# Exploring a minibinder interface on a Paenibacillus DUF3906 protein

The binder covered a surface made of an exposed β-strand edge, a neighbouring helix and nearby loops on its target, a DUF3906 domain-containing protein from Paenibacillus.

Target sequence: MYLYKLEVELPDQLTYFVVIAETDEKAFEYVEPVAAKYYIATPEMKSVAIVEKKRMEKGTGYVIETGKI

The 89-residue starting minibinder: DKIVEIDLGKDIVRIAKFRMAGSWWAYAGIWENDPDEPVVFAKAVALPNEKVADLVFNILERLAKTSPVDVLKDLFQEVLDKYKPGNNQ

Structure prediction before any mutation:
Amino acid sequence: MYLYKLEVELPDQLTYFVVIAETDEKAFEYVEPVAAKYYIATPEMKSVAIVEKKRMEKGTGYVIETGKI
Amino acid sequence: DKIVEIDLGKDIVRIAKFRMAGSWWAYAGIWENDPDEPVVFAKAVALPNEKVADLVFNILERLAKTSPVDVLKDLFQEVLDKYKPGNNQ
């Protein structure tokens, strides 16, 4: 079981999805349903890439910068 | 719809074409033959139609079968970025 950070390219921005999956294939499969639950209208996705993958264990996580204060 | 897996000993390569989110996609992935299956490269791009997805799939498959694994990451990235929607105008 892994914690994935996926880079998802939308028409006007890059976004980062964090998903829990057993395999890389499952991580890609989760992109659409995760996007569908988050967005009212699922955006057009241009590309998806795995940018980080870590084995799940206590203290595992990712920093996601959203802008500086 | 299409999947090819190539075992290169130290690495495994997978090329795929599939539908997702209403679009056709081409995918290339490389991971090490290791218990944790570390990802070397994994990217998919949305394409305008199945014909273009087939073209990209065939290019990626040919590269996987004819190129040294140590250059495949850069070659896959170049091909996927070339056909990604921003270049289809």

Binder strand 4 paired with the target's edge strand, with A42, A44 and A46 making backbone hydrogen bonds to target I50, V48 and K46, respectively. Binder strands 2 and 3 faced the target helix bearing E25, F28 and E32.

All structures were models, and each change's effect on binding was computed rather than measured. Every round altered the best binder so far, called the template, and was compared with it.

## Round 1: E37Q

Binder E37, in a loop, made a backbone hydrogen bond to target K53. With glutamine there, predicted binding was unchanged, and the template stayed. Q37 had no stable target contact, suggesting that the original bond contributed little.

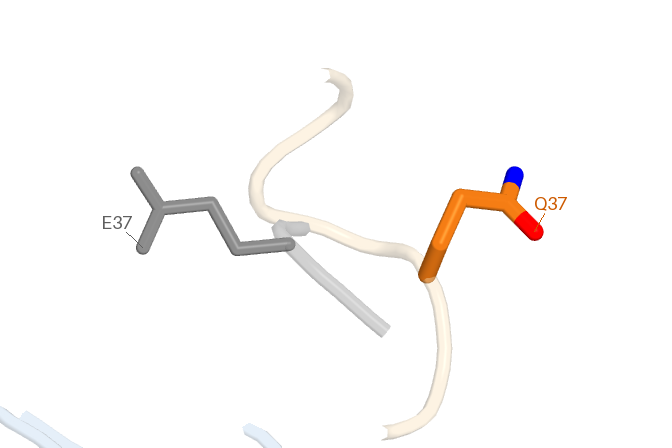
E37Q with the old binder overlaid on the new pose, the old side chain gray and the new orange; target residues, blue in close-ups, are too distant to appear. Only one of the repeated predictions is pictured each time, with dashes for its possible hydrogen bonds; some don't hold up in repeat predictions, and the text doesn't count them.

## Round 2: A44I

Binder A44, in strand 4, paired its backbone with target V48. Isoleucine was inferior by the score and was dropped. It kept the pairing and added contact with target F28 and V48, but binder A21 lost its hydrogen bond to target E32, and binder W25 lost target K46 and S47. The extra bulk may have displaced neighbouring parts of the interface.

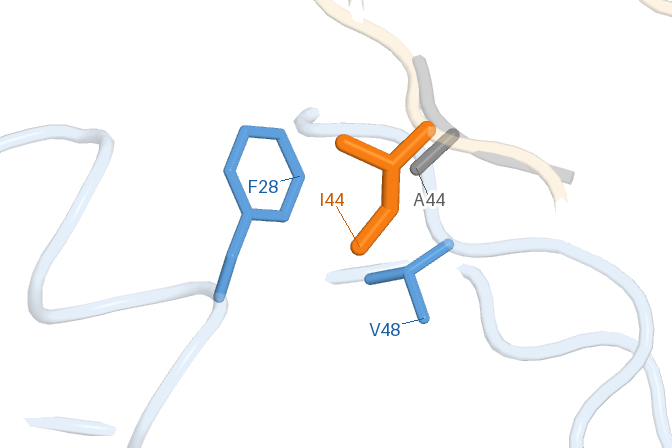
A44I beside target F28 and V48.

## Round 3: V45E

Binder V45, also in strand 4, only grazed target K46 and S47. Predicted affinity fell sharply with glutamate, and the template stood. The variant could not be placed reliably on the target. Valine favors β-structure more than glutamate does, so the change may have unsettled the pairing strand.

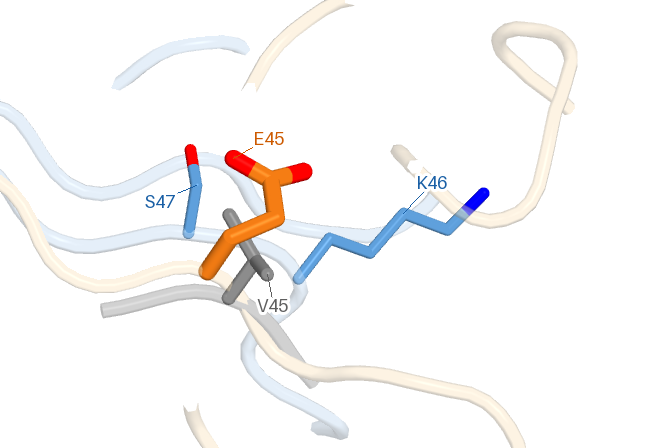
V45E with target K46 and S47.

## Round 4: R14E+P35A+V45E

Binder R14, in strand 2, formed a salt bridge with target E25. Loop residue P35 brushed target Y2, and V45 lay lightly against target K46 and S47. The combination was far inferior by the score and was discarded. No dependable binding mode emerged. V45E alone had been very damaging, so the other changes could not be judged.

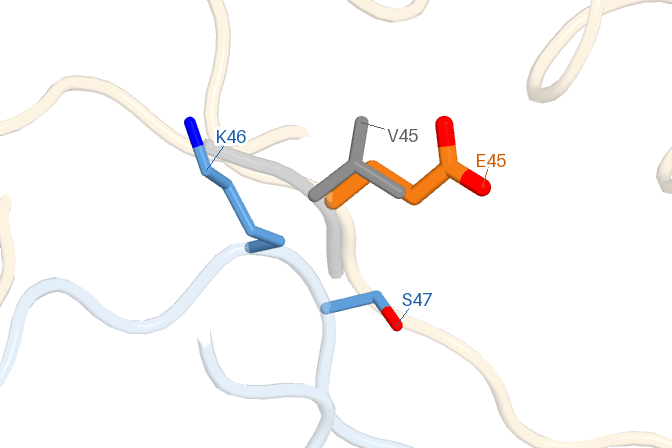
The V45E change of this combination, near target K46 and S47.

## Round 5: A21K+D36E+A44T

In the binder's loops, A21 touched target E32 and bonded to it through the backbone, while D36 made a backbone hydrogen bond to target Y2 and a salt bridge with target R55. A44 paired with target V48. Predicted binding was reduced, and none of the changes was kept. The modelled complex was too uncertain to show which was responsible.

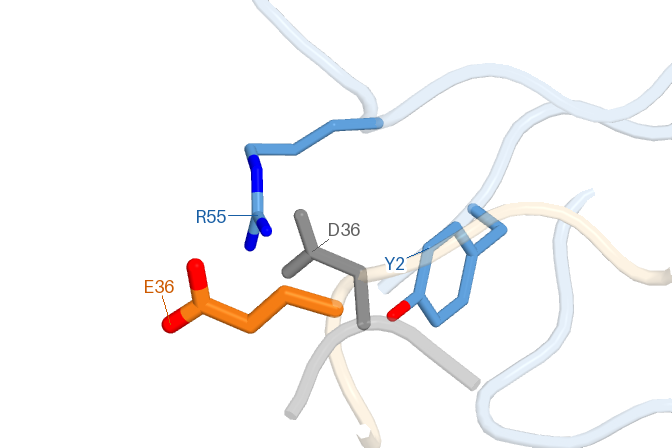
D36E with target Y2 and R55.

## Round 6: R14E+K43G+A44L

Binder R14 bridged to target E25, while in strand 4, K43 rested against target A49 and A44 paired with target V48. Predicted affinity fell steeply, leaving the template in place. The variant had no trustworthy placement. Repulsion from the acidic helix, a flexible glycine in the strand and crowding by leucine were all plausible causes.

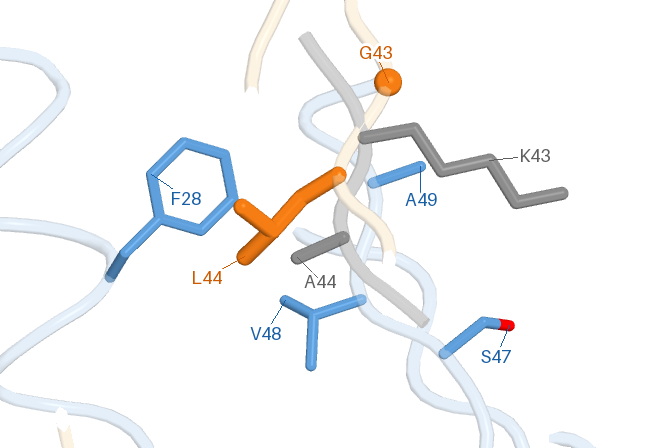
K43G+A44L among target F28, S47, V48 and A49.

## Round 7: R14Y

Binder R14 offered target E25 both side-chain contact and an opposite charge. Tyrosine reduced predicted binding and was rejected. Its contacts could not be established, but a neutral ring cannot form a salt bridge, so losing the positive charge was a likely cause.

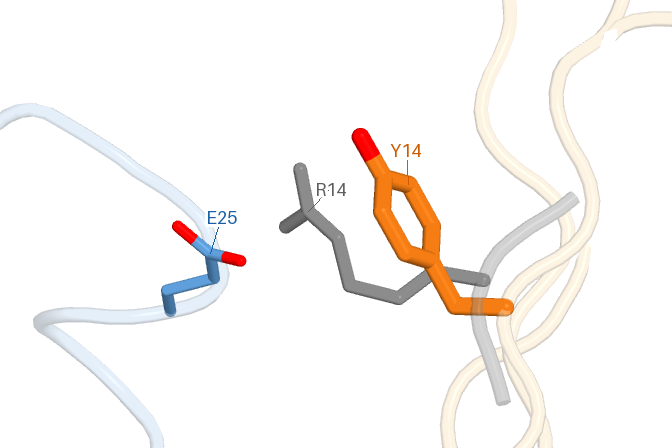
R14Y next to target E25.

## Round 8: V39L

Binder V39, in a loop, leaned on target K53. Leucine left predicted binding essentially unchanged and was not adopted. L39 touched target I50 instead, and binder W31 gained a hydrogen bond to target D24, apparently an even trade.

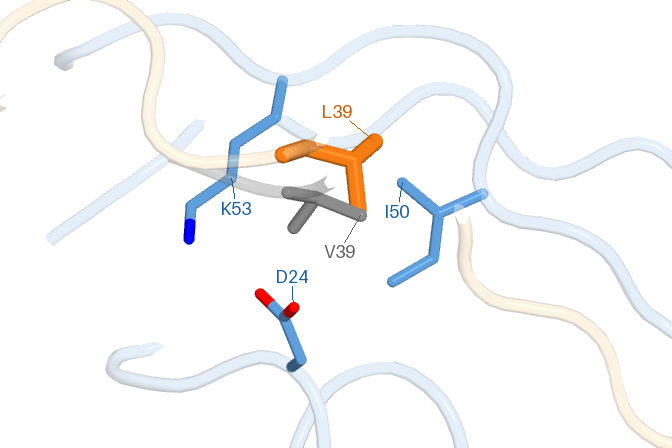
V39L with target D24, I50 and K53.

## Round 9: M20L+I30V+P85K

Binder M20, in strand 2, contacted target E32, and loop residue P85 contacted target K46. I30, in strand 3, had no consistent target partner. The set was inferior by the score, so the template remained. Its position on the target was uncertain, leaving no contacts to explain the loss.

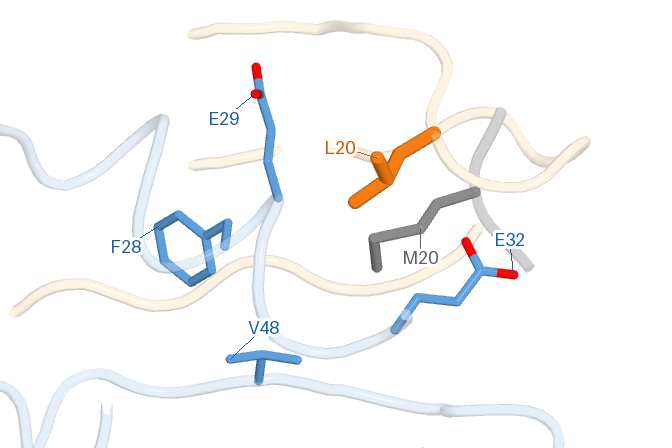
M20L amid target F28, E29, E32 and V48.

## Round 10: W25Q+A42F+K84Y

Binder W25, in strand 3, covered target M45 through V48. A42 sat against target F28 and I50, and loop residue K84 formed a salt bridge with target E9. Predicted binding was greatly reduced, and the set was dropped. No reliable complex was obtained. Removing an aromatic surface, crowding the paired strand or losing the charge could each have contributed.

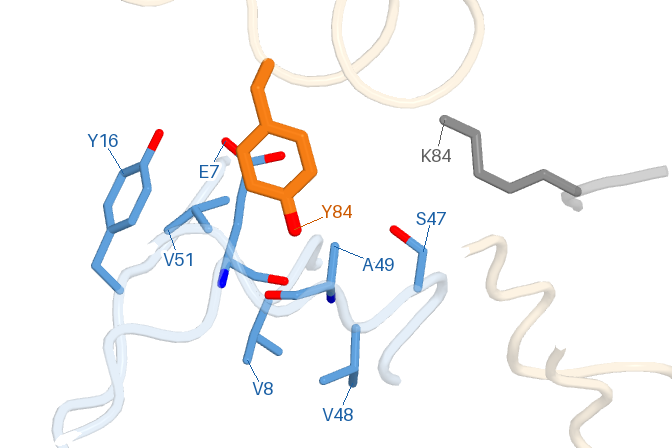
K84Y, with the variant overlaid on the earlier pose, near target residues including E7, Y16, A49 and V51.

## Round 11: W31F

Binder W31, in strand 3, made no lasting contact with the target. With phenylalanine, predicted affinity rose sharply, and this variant became the template.

F31 settled against target D24. Binder I3 gained contact with target E25, and binder R14 formed a salt bridge with target D24, although it also approached the like charge of target K53. Binder A42 and K43 lost contact with target F28 and A49, respectively. The smaller ring probably let the binder's sheet sit better against the acidic end of the helix.

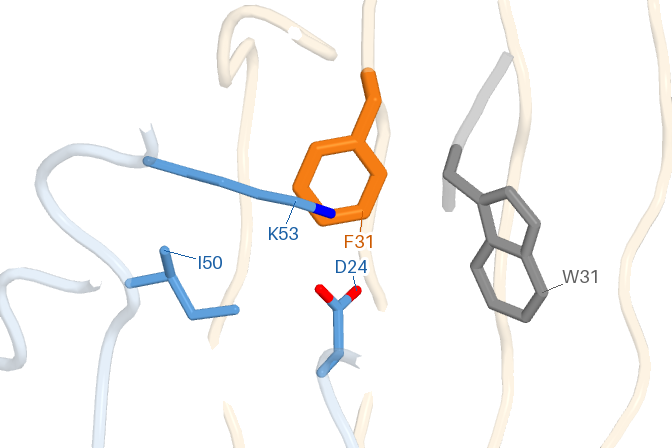
W31F with target D24, I50 and K53.

## Round 12: P38T

Binder P38 lay in a loop without a steady target partner. Threonine improved predicted binding and joined W31F in the template.

T38 had no steady partner either, but nearby binder D36 gained contact with target K54 and a hydrogen bond to the backbone of target R55. Binder M20 reached target F28, while binder P35 lost a backbone hydrogen bond to target Y2. Releasing proline's backbone constraint may have allowed the loop to fit better.

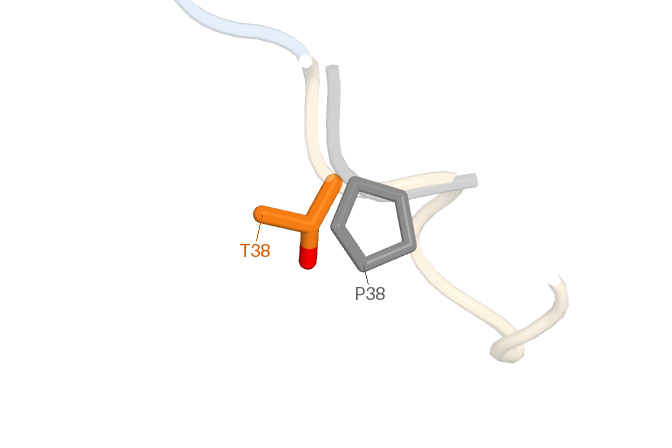
P38T, with no target residue near enough to draw.

## Round 13: F31N

Binder F31 now lay against target D24 and K53. Asparagine was inferior by the score, so phenylalanine stayed. N31 hydrogen-bonded to target D24, and binder D36 gained bonds to target Y2 and K53. However, binder I3 left target E25, and binder R14 lost its bridge to target D24. Together with the tryptophan result, this suggested that a medium-sized nonpolar ring fitted best.

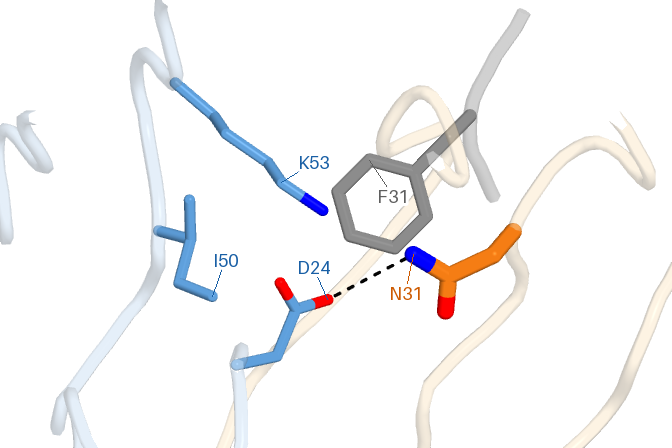
F31N beside target D24, I50 and K53.

## Round 14: A44L

In this template, binder A44 touched target F28 as well as pairing with target V48. Predicted affinity fell heavily with leucine, which was discarded. The binding mode became uncertain. As with isoleucine, the space beside target F28 seemed too tight for a large side chain.

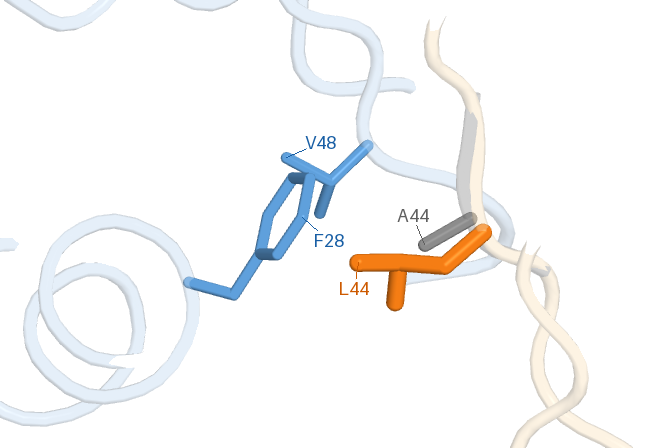
A44L with target F28 and V48.

## Round 15: W25Y

Binder W25 still spanned target M45 through V48. Predicted binding was about the same with tyrosine, and the template was retained. Y25 exchanged that broad contact for a hydrogen bond to the backbone of target M45. Binder K43 regained target A49, while binder M20 lost target F28. The gains and losses appeared to cancel.

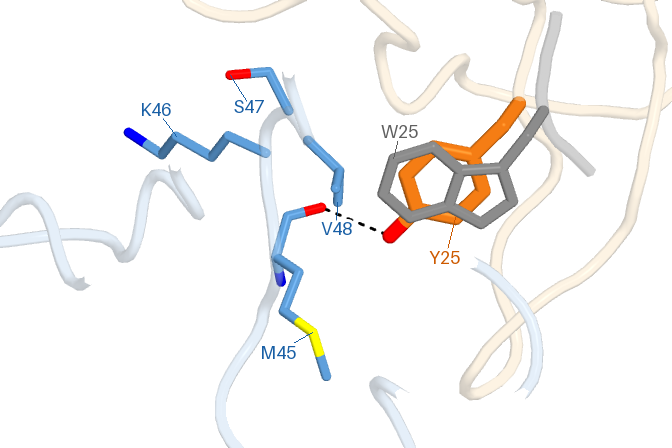
W25Y along target M45, K46, S47 and V48.

## Round 16: I3A+K17M+S23N

Binder I3, in strand 1, touched target E25, whereas K17 in strand 2 and S23 in strand 3 had no regular partners. Predicted binding was unchanged, and the set was not carried forward. A3 and M17 made no stable target contact, and N23 only skimmed target M45. The I3 contact was probably dispensable, unless the other changes compensated.

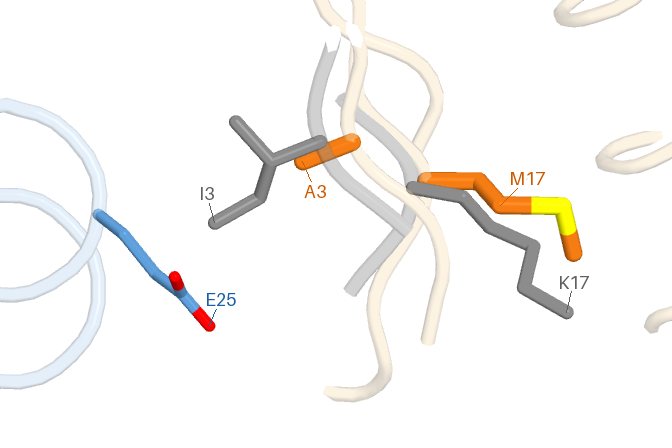
I3A+K17M with target E25.

## Round 17: M20L+W25F+P85K

Binder M20 rested on target F28 and W25 on target M45 through V48, while P85 no longer had a steady partner. The combination was superior by the score and became the template.

L20 met target V31 and M45, F25 met target M45 and S47, and K85 formed a salt bridge with target E44. Binder A21 shifted its packing from target E32 to M45, binder K84 gained target K46, and binder A44 lost target F28. Nonpolar packing around target M45 and the new charge pair plausibly helped, but no change could be credited alone. M20L and P85K had also appeared in round 9, with a different partner and template, so context seemed to matter.

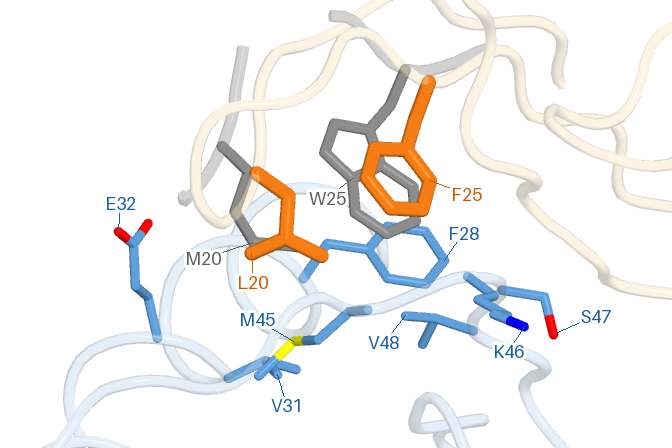
M20L+W25F with target residues including F28, V31, M45 and S47.

## Round 18: K73A

Binder K73, in helix 2, had no persistent target contact. Alanine left predicted binding unchanged and was not kept. A73 made no such contact either, consistent with a position outside the interface.

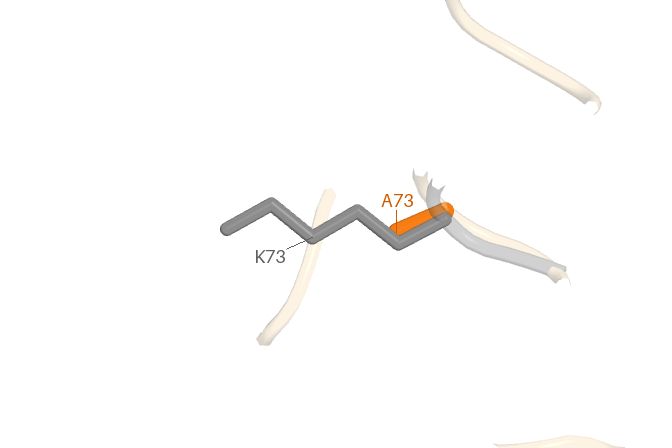
K73A, with no target residue close enough to show.

## The resulting design

The best design came from round 17 and carried M20L+W25F+W31F+P38T+P85K. It was far superior to the start by the score, and its interface was predicted with confidence.

Final sequence: DKIVEIDLGKDIVRIAKFRLAGSWFAYAGIFENDPDETVVFAKAVALPNEKVADLVFNILERLAKTSPVDVLKDLFQEVLDKYKKGNNQ

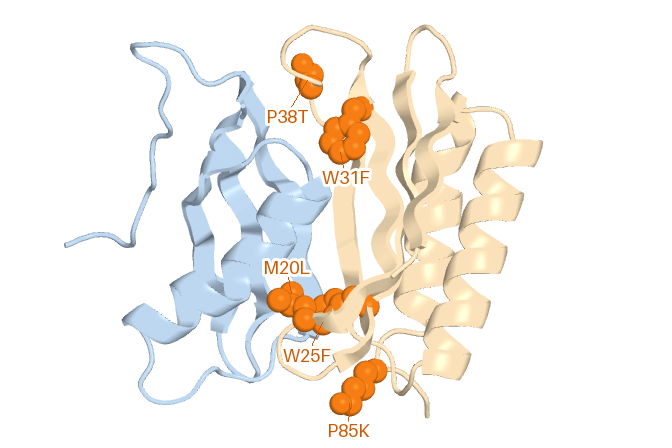
The final complex, with the target pale blue, the binder pale orange and side chains that differ from the start as orange spheres.

## What this target wants from a binder

The predictions favored a binder strand paired with target I50, V48 and K46 through alanines at positions 42, 44 and 46, with valine at 45. Beside it, they favored nonpolar cover: binder F18 and Y27 on target F28, and binder L20 and F25 around target M45. Phenylalanine at binder position 31, against target D24 and K53, gave the largest gain, and threonine in place of proline at 38 appeared to help indirectly.

Around this core, the preferred model matched charges: binder R14 with target D24, binder E37 with target K53, and binder K84 and K85 with target E9 and E44. Of these, the positive charge at 14 had the clearest support from a single change.

The predictions argued against bulky side chains at binder position 44, glutamate at 45, loss of the arginine at 14, and either an oversized ring or a small polar residue at 31.